A lone phenylalanine is the only aromatic residue at this site, a patch of helix and strand on an ABM domain-containing protein from Actinomycetota. The binder is an antibody Fv. All structures and effects on binding here come from prediction, with nothing measured in a laboratory.

Target: MSVVVVAVLTPKPDRRGEVRAALVEAVEATHHEPGCELYSLNENDGAFVFVERWASREALDAHLAGPVLKKLGAVFADAVVDSNVQILSPVAAGDPAKSSV

Starting design: VH: QVQLVQSGAEVKKPGASVKVSCKASGYTFTYFDINWVRQAPRQGLEWMGMIDRRSGATRYAQKFKDRVTMTRDTSTSTVYMELSSLRSEDTAVYYCARLKHLPYYYLIDYWGQGTLVTVSS VL: DIVMTQTPLSLSVTPGQPASISCRSSESLLNIAGFNLLYWYLHKPGQPPQLLIYLAENRYSGVPDRFSGSGSGTDFTLKISRVEAEDVGVYYCMQGTEYSATFGGGTKVEIK

Structure prediction before any mutation:
Amino acid sequence: MSVVVVAVLTPKPDRRGEVRAALVEAVEATHHEPGCELYSLNENDGAFVFVERWASREALDAHLAGPVLKKLGAVFADAVVDSNVQILSPVAAGDPAKSSV
Amino acid sequence: QVQLVQSGAEVKKPGASVKVSCKASGYTFTYFDINWVRQAPRQGLEWMGMIDRRSGATRYAQKFKDRVTMTRDTSTSTVYMELSSLRSEDTAVYYCARLKHLPYYYLIDYWGQGTLVTVSS
Amino acid sequence: DIVMTQTPLSLSVTPGQPASISCRSSESLLNIAGFNLLYWYLHKPGQPPQLLIYLAENRYSGVPDRFSGSGSGTDFTLKISRVEAEDVGVYYCMQGTEYSATFGGGTKVEIK
């Protein structure tokens, strides 16, 4: 069963560039992980937003316990002021080509 | 500069209520939960409850659930903790502390100066 | 309920000498992301508690490098490589596996 994750990160304004660089590095590493179907970094003026799809909960759990998250933890503690992480189940509705992440 | 400034010391009789305020400044109030922690004389730190940064929803420690109410006023960046049916064992210093949400963990990084509440007959 | 047990209850340390404080939890503090949700606080006389160590081993911003944390699962240690006069106070471990935090009983550190 695929798992969708949406994670919103709000950086300190004066640390935004450092956070962005760390997140880009994390994207590149995560794309090599088993079961990563989507790991998409997006942004607006105030936030970074991940949209993710994992082949299974087990694949997500392996990612969470892996080195990418561990490396990011210290960056987040110092340079991020807020986050919201949602682990989600897809809802089958409408045209699959338009309703899937 | 982050500050959490609490209301002054209070002396109360058993059975009364107390309402302690905590005014936040120097940060975006709605990015951080506020927690309340107390320390009775010669005792350790005891978590009492929290108010969620986004919804204002509360969660209380089971020990205090029937006697504590936490509220907030976002227009003044102030949180309130009210403890009712006071007993002598409620004599303590009460702290507010902010909580920063990070992916898969949190930090409680800044605390108010504390408010002494003395309950005596 | 998670029980946090600290030892010793107090330490009397000659300035410049090391100190070591133990914290044990009744349940593992590892979360699904492999973080040990264990924190160390210092409560100095007349001041609010201050965060020293988060996630068992990481120094919070501005904390001197003489402080270090270690451990995993249920067994954790805080070390001070050289105790200074400003380090006097009560040290608490805290678990963060739930919204409801649980603190250890504290370890008082004094200079002799």
């Amino acid at each position: 069963m695929s798992v969708v994750v949406v994670a919103v990160l709000t950086p300190k304004p004066d640390r935004r560039g450092e956070v962005r660089a760390a997140l880009v590095e994390a994207v590149e590493a995560t794309h090599h992980e088993p079961g990563c179907e989507l790991y998409s970094l997006n942004e607006n003026d105030g936030a970074f937003v991940f949209v993710e799809r994992w082949a299974s909960r087990e694949a997500l759990d392996a990612h969470l316990a892996g080195p990418v998250l561990k490396k990011l933890g210290a960056v987040f503690a110092d340079a991020v002021v807020d986050s919201n992480v949602q682990i989600l189940s897809p809802v089958a509705a409408g045209d699959p080509a338009k309703s899937s992440v | 500069q982050v500050q959490l400034v609490q209301s002054g010391a209070e002396v109360k009789k058993p059975g009364a209520s107390v309402k302690v305020s905590c005014k936040a400044s120097g940060y975006t109030f709605t990015y951080f939960d506020i927690n309340w922690v107390r320390q009775a004389p010669r005792q350790g730190l005891e978590w009492m409850g929290m108010i969620d940064r986004r919804s204002g929803a509360t969660r209380y420690a089971q020990k205090f659930k029937d006697r504590v109410t936490m509220t907030r006023d976002t227009s003044t960046s102030t949180v309130y903790m009210e403890l009712s049916s006071l007993r002598s064992e409620d004599t303590a210093v009460y702290y507010c502390a902010r909580l920063k949400h990070l992916p898969y963990y949190y930090l409680i990084d800044y605390w108010g100066q504390g408010t002494l509440v003395t309950v005596s007959s | 309920d998670i029980v946090m047990t600290q030892t010793p209850l107090s330490l009397s340390v000659t300035p410049g000498q090391p100190a070591s404080i133990s914290c044990r939890s009744s349940e593992s503090l590892l979360n699904i992301a492999g973080f040990n949700l264990l924190y160390w606080y210092l409560h100095k006389p007349g001041q609010p508690p201050q965060l020293l160590i988060y996630l068992a081993e990481n120094r919070y911003s501005g904390v001197p490098d003489r402080f270090s944390g270690s451990g995993s699962g249920t067994d954790f240690t805080l070390k001070i490589s050289r105790v200074e006069a400003e380090d006097v106070g009560v040290y608490y471990c805290m678990q963060g596996t739930e919204y409801s935090a649980t603190f250890g009983g504290g370890t008082k550190v004094e200079i002799k």

Numbering is sequential along each chain. Binder residues are marked heavy or light, and all others belong to the target.

Problem: Heavy R54 rests on N84, heavy Y104 covers L64, L69 and V85, and light I32 grazes R57, D61 and L64. Do the swaps heavy R54→H, heavy Y104→F and light I32→R weaken or strengthen the grip?

Solution: They weaken the predicted grip, so the start remains the working design. Heavy H54 loses N84, heavy F104 loses L69, and light R32 meets L64 and R57, where like charges may repel.

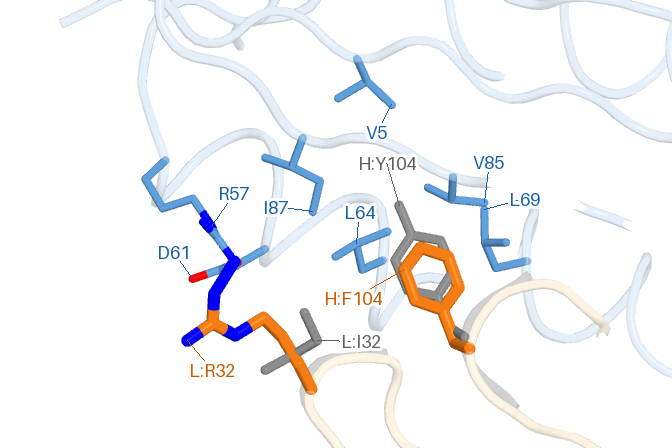
Heavy Y104→F and light I32→R, old side chains gray and new ones orange, with target R57, L64 and L69 in blue. Only one of the repeated predictions is pictured each time, with dashes for its possible hydrogen bonds; the text goes by what most predictions agree on, which may be fewer bonds.

Problem: Heavy H101 hydrogen-bonds to S83 through its backbone, and light F35 leans on L69. With heavy H101→L and light F35→I, does binding tighten or loosen?

Solution: It loosens greatly in the prediction, leaving no reliable pose. Leucine has the same backbone groups, so altered loop shape or the loss of either ring may be responsible.

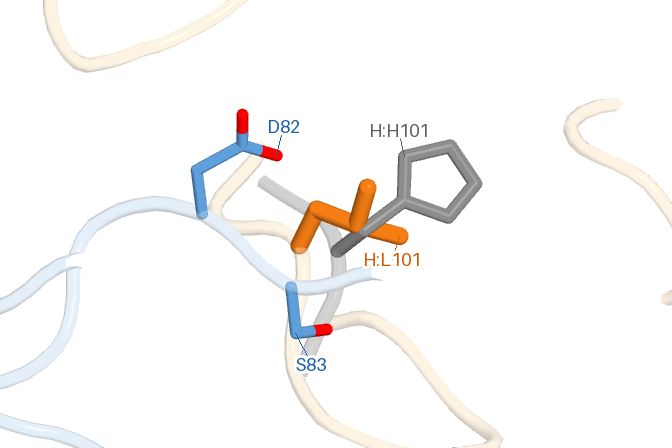
Heavy H101→L beside target D82 and S83.

Problem: Heavy L107 brushes A77, light A33 touches L64, and light Y54, in the framework, lies against A77. How do heavy L107→Y, light A33→V and light Y54→W affect the bound state?

Solution: The modelled complex is strongly destabilised and its geometry uncertain. Every swap adds bulk, which suggests crowding.

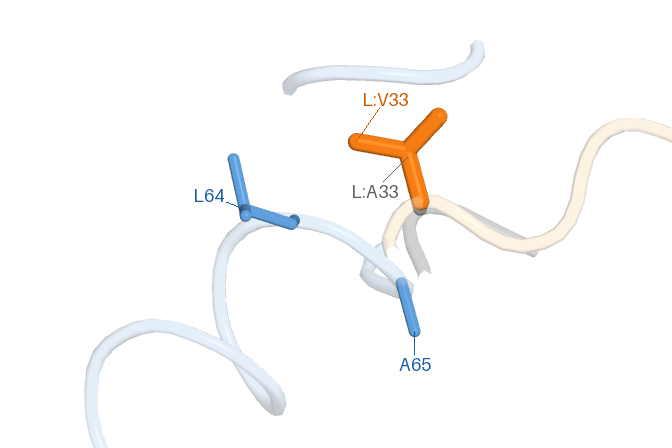
Light A33→V beside target L64 and A65.

Problem: Heavy T58→A, light G96→L and light T97→L change residues without steady target contacts. Would this variant bind better or worse?

Solution: Better, as predicted, and all three enter the working design. The new residues also stay clear of the target, so contacts do not explain the gain.

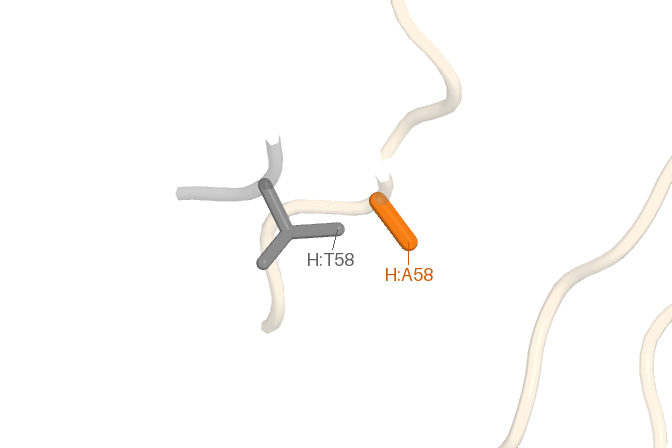
Heavy T58→A, with no target residue nearby.

Problem: Heavy H101 and L102 bond to S83 through their backbones. The leucine also nestles against F76, A77 and V80, while heavy Y104 now meets L64, V85 and I87. Do heavy H101→N, L102→S and Y104→L weaken or strengthen the grip?

Solution: They sharply weaken the computed grip, and no dependable pose emerges. Lost hydrophobic surface on heavy CDR3 is a plausible cause.

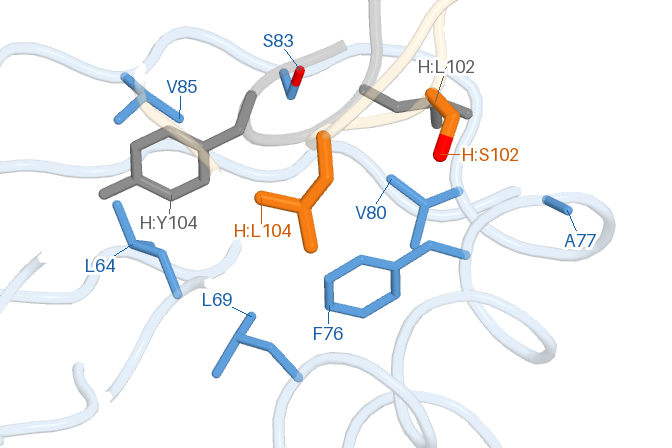
Heavy L102→S and Y104→L among target L64, F76 and V85.

Problem: Heavy R53 forms a salt bridge with D82 and a hydrogen bond to the S83 backbone. Does heavy R53→H tighten or loosen binding?

Solution: Predicted binding is much looser. Histidine hydrogen-bonds to D82 and heavy R54 takes over the S83 bond, but the salt bridge disappears. Arginine's charge and reach probably matter here.

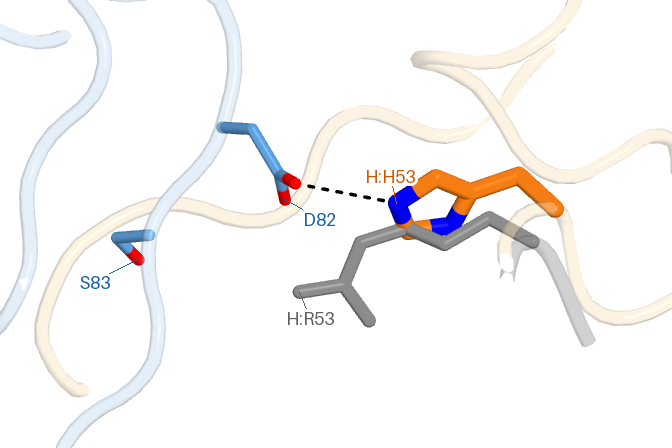
Heavy R53→H beside target D82 and S83.

Problem: Heavy L102 sits against F76, A77 and V80. What does heavy L102→N alone do to the bound state?

Solution: It severely destabilises the modelled complex, leaving the binder's placement unclear. Asparagine is close to leucine in size, so its polarity likely suits this greasy patch poorly.

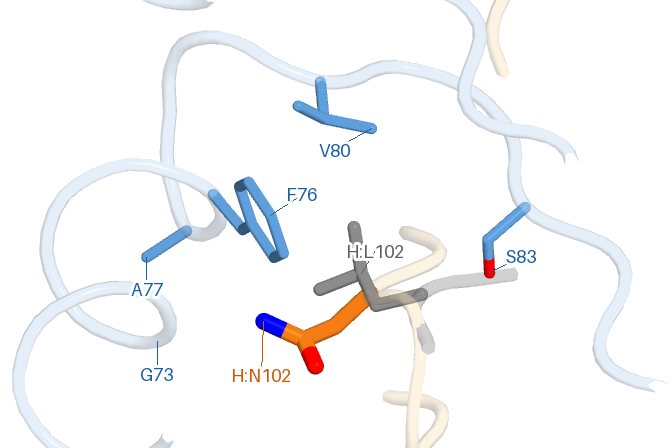
Heavy L102→N among target F76, A77 and V80.

Problem: Light A56 and S100 make no lasting target contact. Would light A56→G with light S100→P bind better or worse than the working design?

Solution: Better, by prediction, and both swaps are kept. Neither adds a contact, though glycine's freedom or proline's stiffness might help the loops settle.

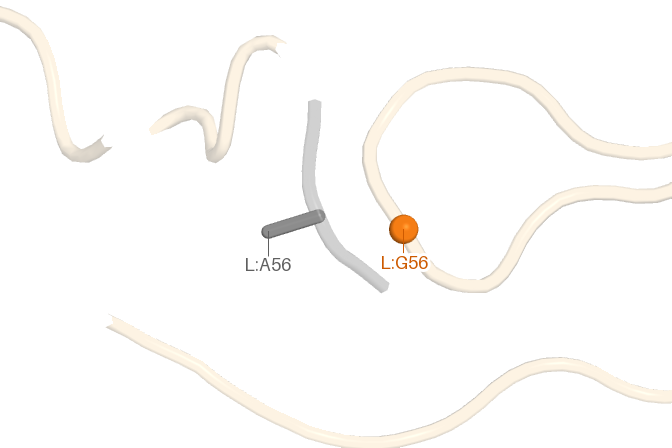
Light A56→G, with no target residue in range.

Problem: Heavy R53 pairs with D82, and heavy L102 fills the patch around F76. Do heavy R53→Y and L102→D weaken or strengthen the grip?

Solution: The expected grip is far weaker, without a trustworthy pose. Tyrosine cannot form the salt bridge, and burying aspartate among nonpolar residues is probably costly.

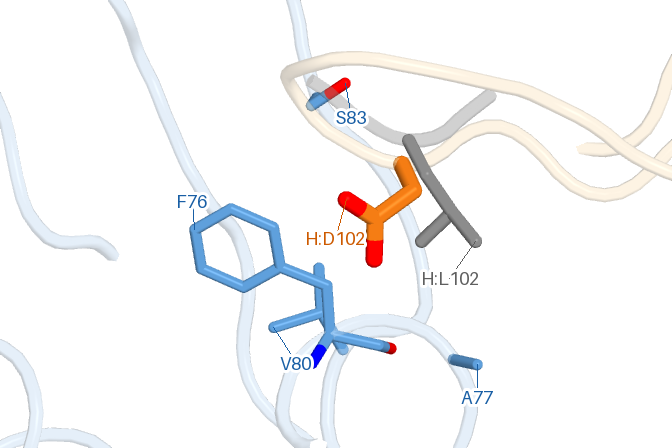
Heavy L102→D, laid onto the earlier design's pose, near target F76, A77 and V80.

Problem: Heavy R53 holds D82 and S83, while light I32 skims R57, D61, L64 and I87. With heavy R53→N and light I32→Y, is binding tightened or loosened?

Solution: Greatly loosened in the model, which finds no convincing arrangement. Losing arginine could suffice, judging by the histidine swap, so tyrosine's share is unknown.

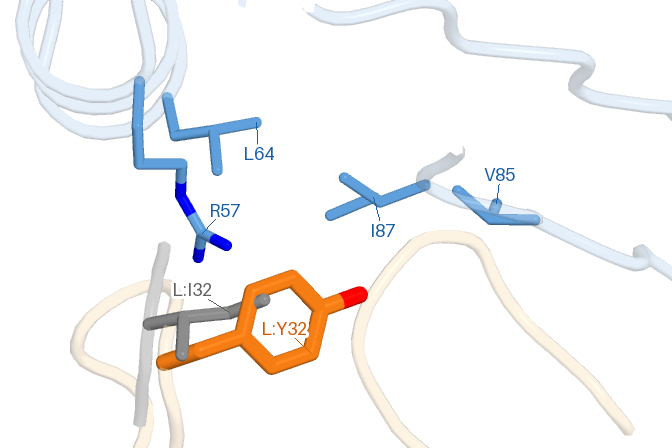
Light I32→Y near target R57, L64 and I87.

Problem: Heavy Y31 lies across T10, V81 and D82, and heavy Y104 across L64, L69 and V85. How do heavy Y31→D and Y104→H affect the bound state?

Solution: It is predicted to be much less stable, with the pose unresolved. Aspartate may repel D82, and histidine may be too polar for the leucines.

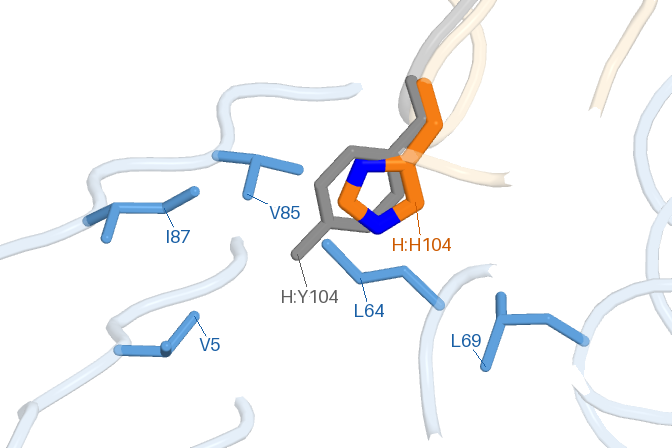
Heavy Y104→H among target L64, L69 and V85.

Problem: Heavy Y31→M replaces that same ring on T10, V81 and D82. Would the variant bind better or worse?

Solution: Worse, as computed. Methionine keeps T10 and D82 but cedes V81 to heavy F32. A flat ring seems to cover these strands better than a flexible chain.

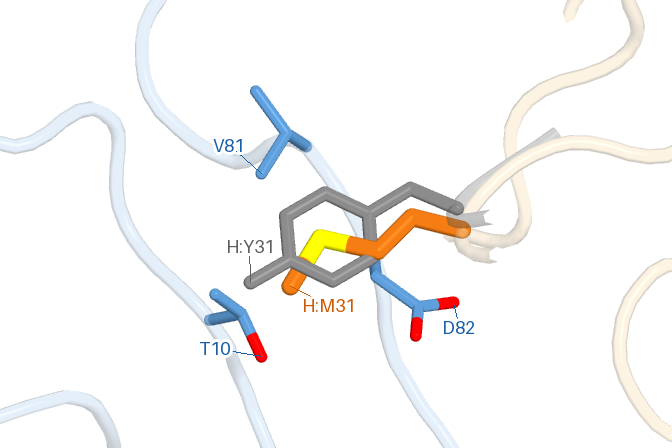
Heavy Y31→M beside target T10, V81 and D82.

Problem: Light G34 has no steady hold on the target. Does light G34→A weaken or strengthen the grip?

Solution: It greatly strengthens the predicted grip and joins the working design. The added methyl meets A65, probably filling a small gap, and may also steady the loop.

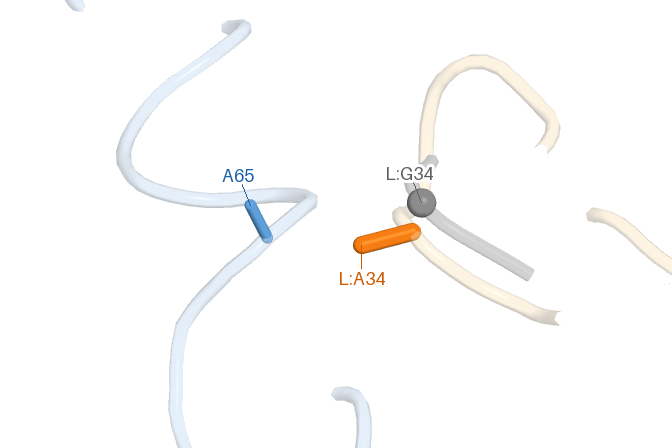
Light G34→A beside target A65.

Problem: Heavy Y104 touches L64, L69 and V85, with light A33 on L64 and light F35 on L69. Do heavy Y104→F, light A33→I and light F35→E tighten or loosen binding?

Solution: Modelled binding loosens greatly. Light I33 keeps L64 and light E35 gains a salt bridge with K70, but heavy Y105 loses contacts with G73 and A77. Heavy F104 and light E35 both leave L69, whose cover may matter more than the new charge pair.

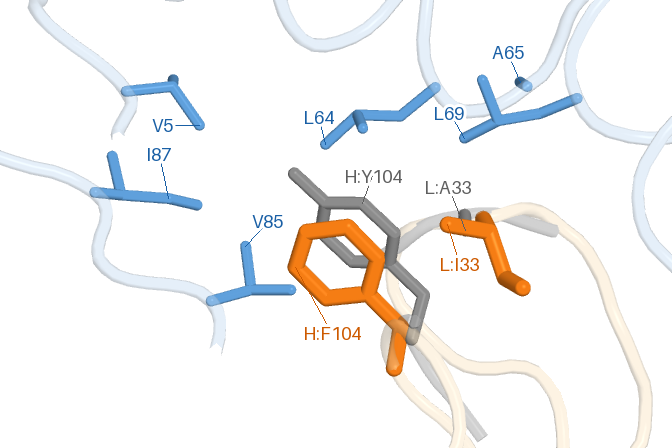
Heavy Y104→F and light A33→I near target L64, L69 and I87.

Problem: Heavy D52 has no steady contact, heavy P103 fits against L9, F76 and S83, and heavy Y105 bonds to the G73 and A77 backbones. What do heavy D52→N, P103→Y and Y105→W do to the bound state?

Solution: They strongly destabilise it in the prediction. Heavy Y103 reaches L69 and V85, and light A34 bonds to K70, but heavy W105 loses both hydrogen bonds. Heavy K100 releases A77, and heavy L102 releases F76 and S83, suggesting that the larger rings displace the loop.

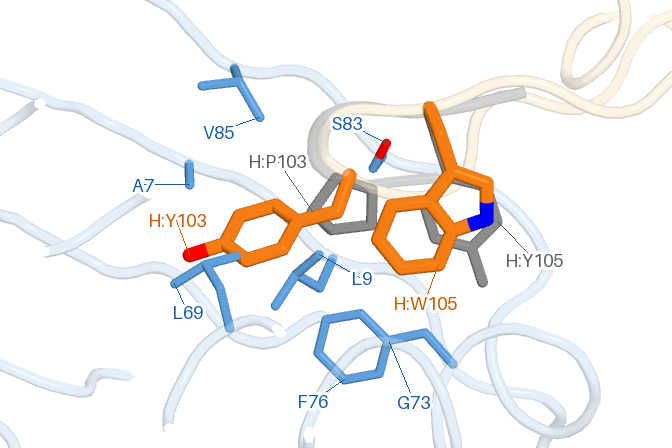
Heavy P103→Y and Y105→W among target L9, G73 and F76.

Problem: Light L97 makes no regular target contact. Would light L97→F bind better or worse?

Solution: Neither: predicted binding is about the same, so leucine stays. Heavy Y105 picks up F76, but the new ring remains off the target, which may explain the tolerance.

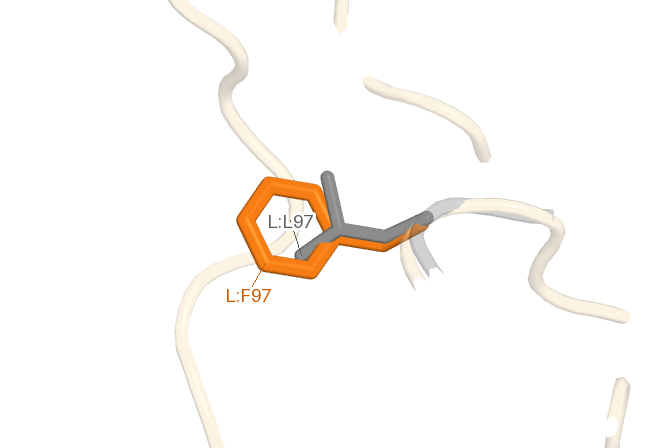
Light L97→F, with no target residue close by.

Problem: Heavy Y105 bonds to G73 and A77, and light F35 covers L69. Do heavy Y105→H and light F35→T weaken or strengthen the grip?

Solution: The computed grip is far weaker. Neither replacement holds the target, and light E57 loses its salt bridge with K70, although heavy R54 touches N84. The shorter side chains probably cannot reach the helix.

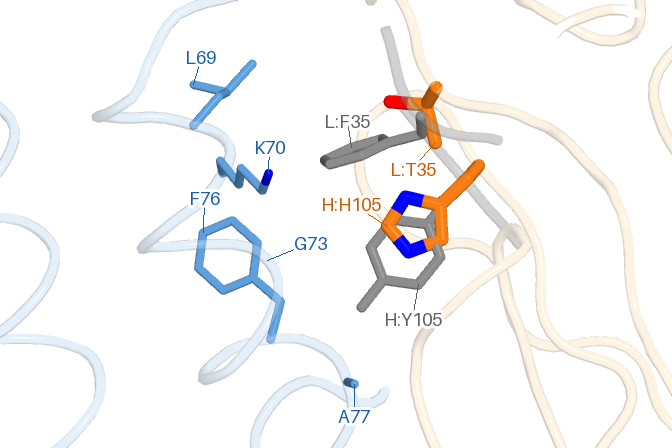
Heavy Y105→H and light F35→T near target L69, G73 and A77.

Problem: Heavy A58 and light L96 lack steady contacts. How do heavy A58→T and light L96→N affect the bound state?

Solution: Its predicted stability is essentially unaltered, and the working design stands. Neither new residue engages the target, and the earlier gain seems not to require alanine and leucine at these positions.

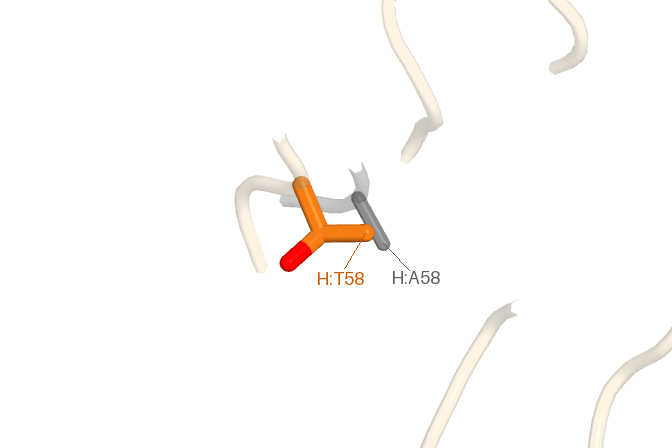
Heavy A58→T, with no target residue near enough to draw.

The best design from these steps carries heavy T58→A and light G34→A, A56→G, G96→L, T97→L and S100→P. It is predicted to bind far better than the start, with a confidently modelled interface.

Final design: VH: QVQLVQSGAEVKKPGASVKVSCKASGYTFTYFDINWVRQAPRQGLEWMGMIDRRSGAARYAQKFKDRVTMTRDTSTSTVYMELSSLRSEDTAVYYCARLKHLPYYYLIDYWGQGTLVTVSS VL: DIVMTQTPLSLSVTPGQPASISCRSSESLLNIAAFNLLYWYLHKPGQPPQLLIYLGENRYSGVPDRFSGSGSGTDFTLKISRVEAEDVGVYYCMQLLEYPATFGGGTKVEIK

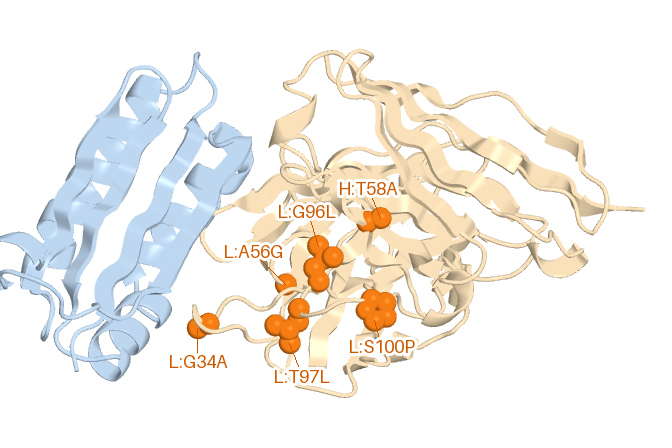
The final complex, target pale blue and binder pale orange, with side chains that differ from the start as orange spheres.

The predictions favor a heavy CDR3 that combines backbone hydrogen bonds to S83 with a close nonpolar fit: heavy L102 and P103 against F76, and heavy Y104 across L64, L69 and V85. Heavy K100 and Y105 supply long side chains that hydrogen-bond to the target's backbone.

Around this core, they favor arginine at heavy 53 for D82, aromatic rings at heavy 31 and light 35, and alanine at light 34 against A65. Swaps away from the contacts can also improve predicted binding. They disfavor polar residues at heavy 102 and loss of the heavy R53 salt bridge. Less certainly, since those swaps come in groups, they also warn against extra bulk in heavy CDR3, uncovering L69 and placing positive charge beside R57.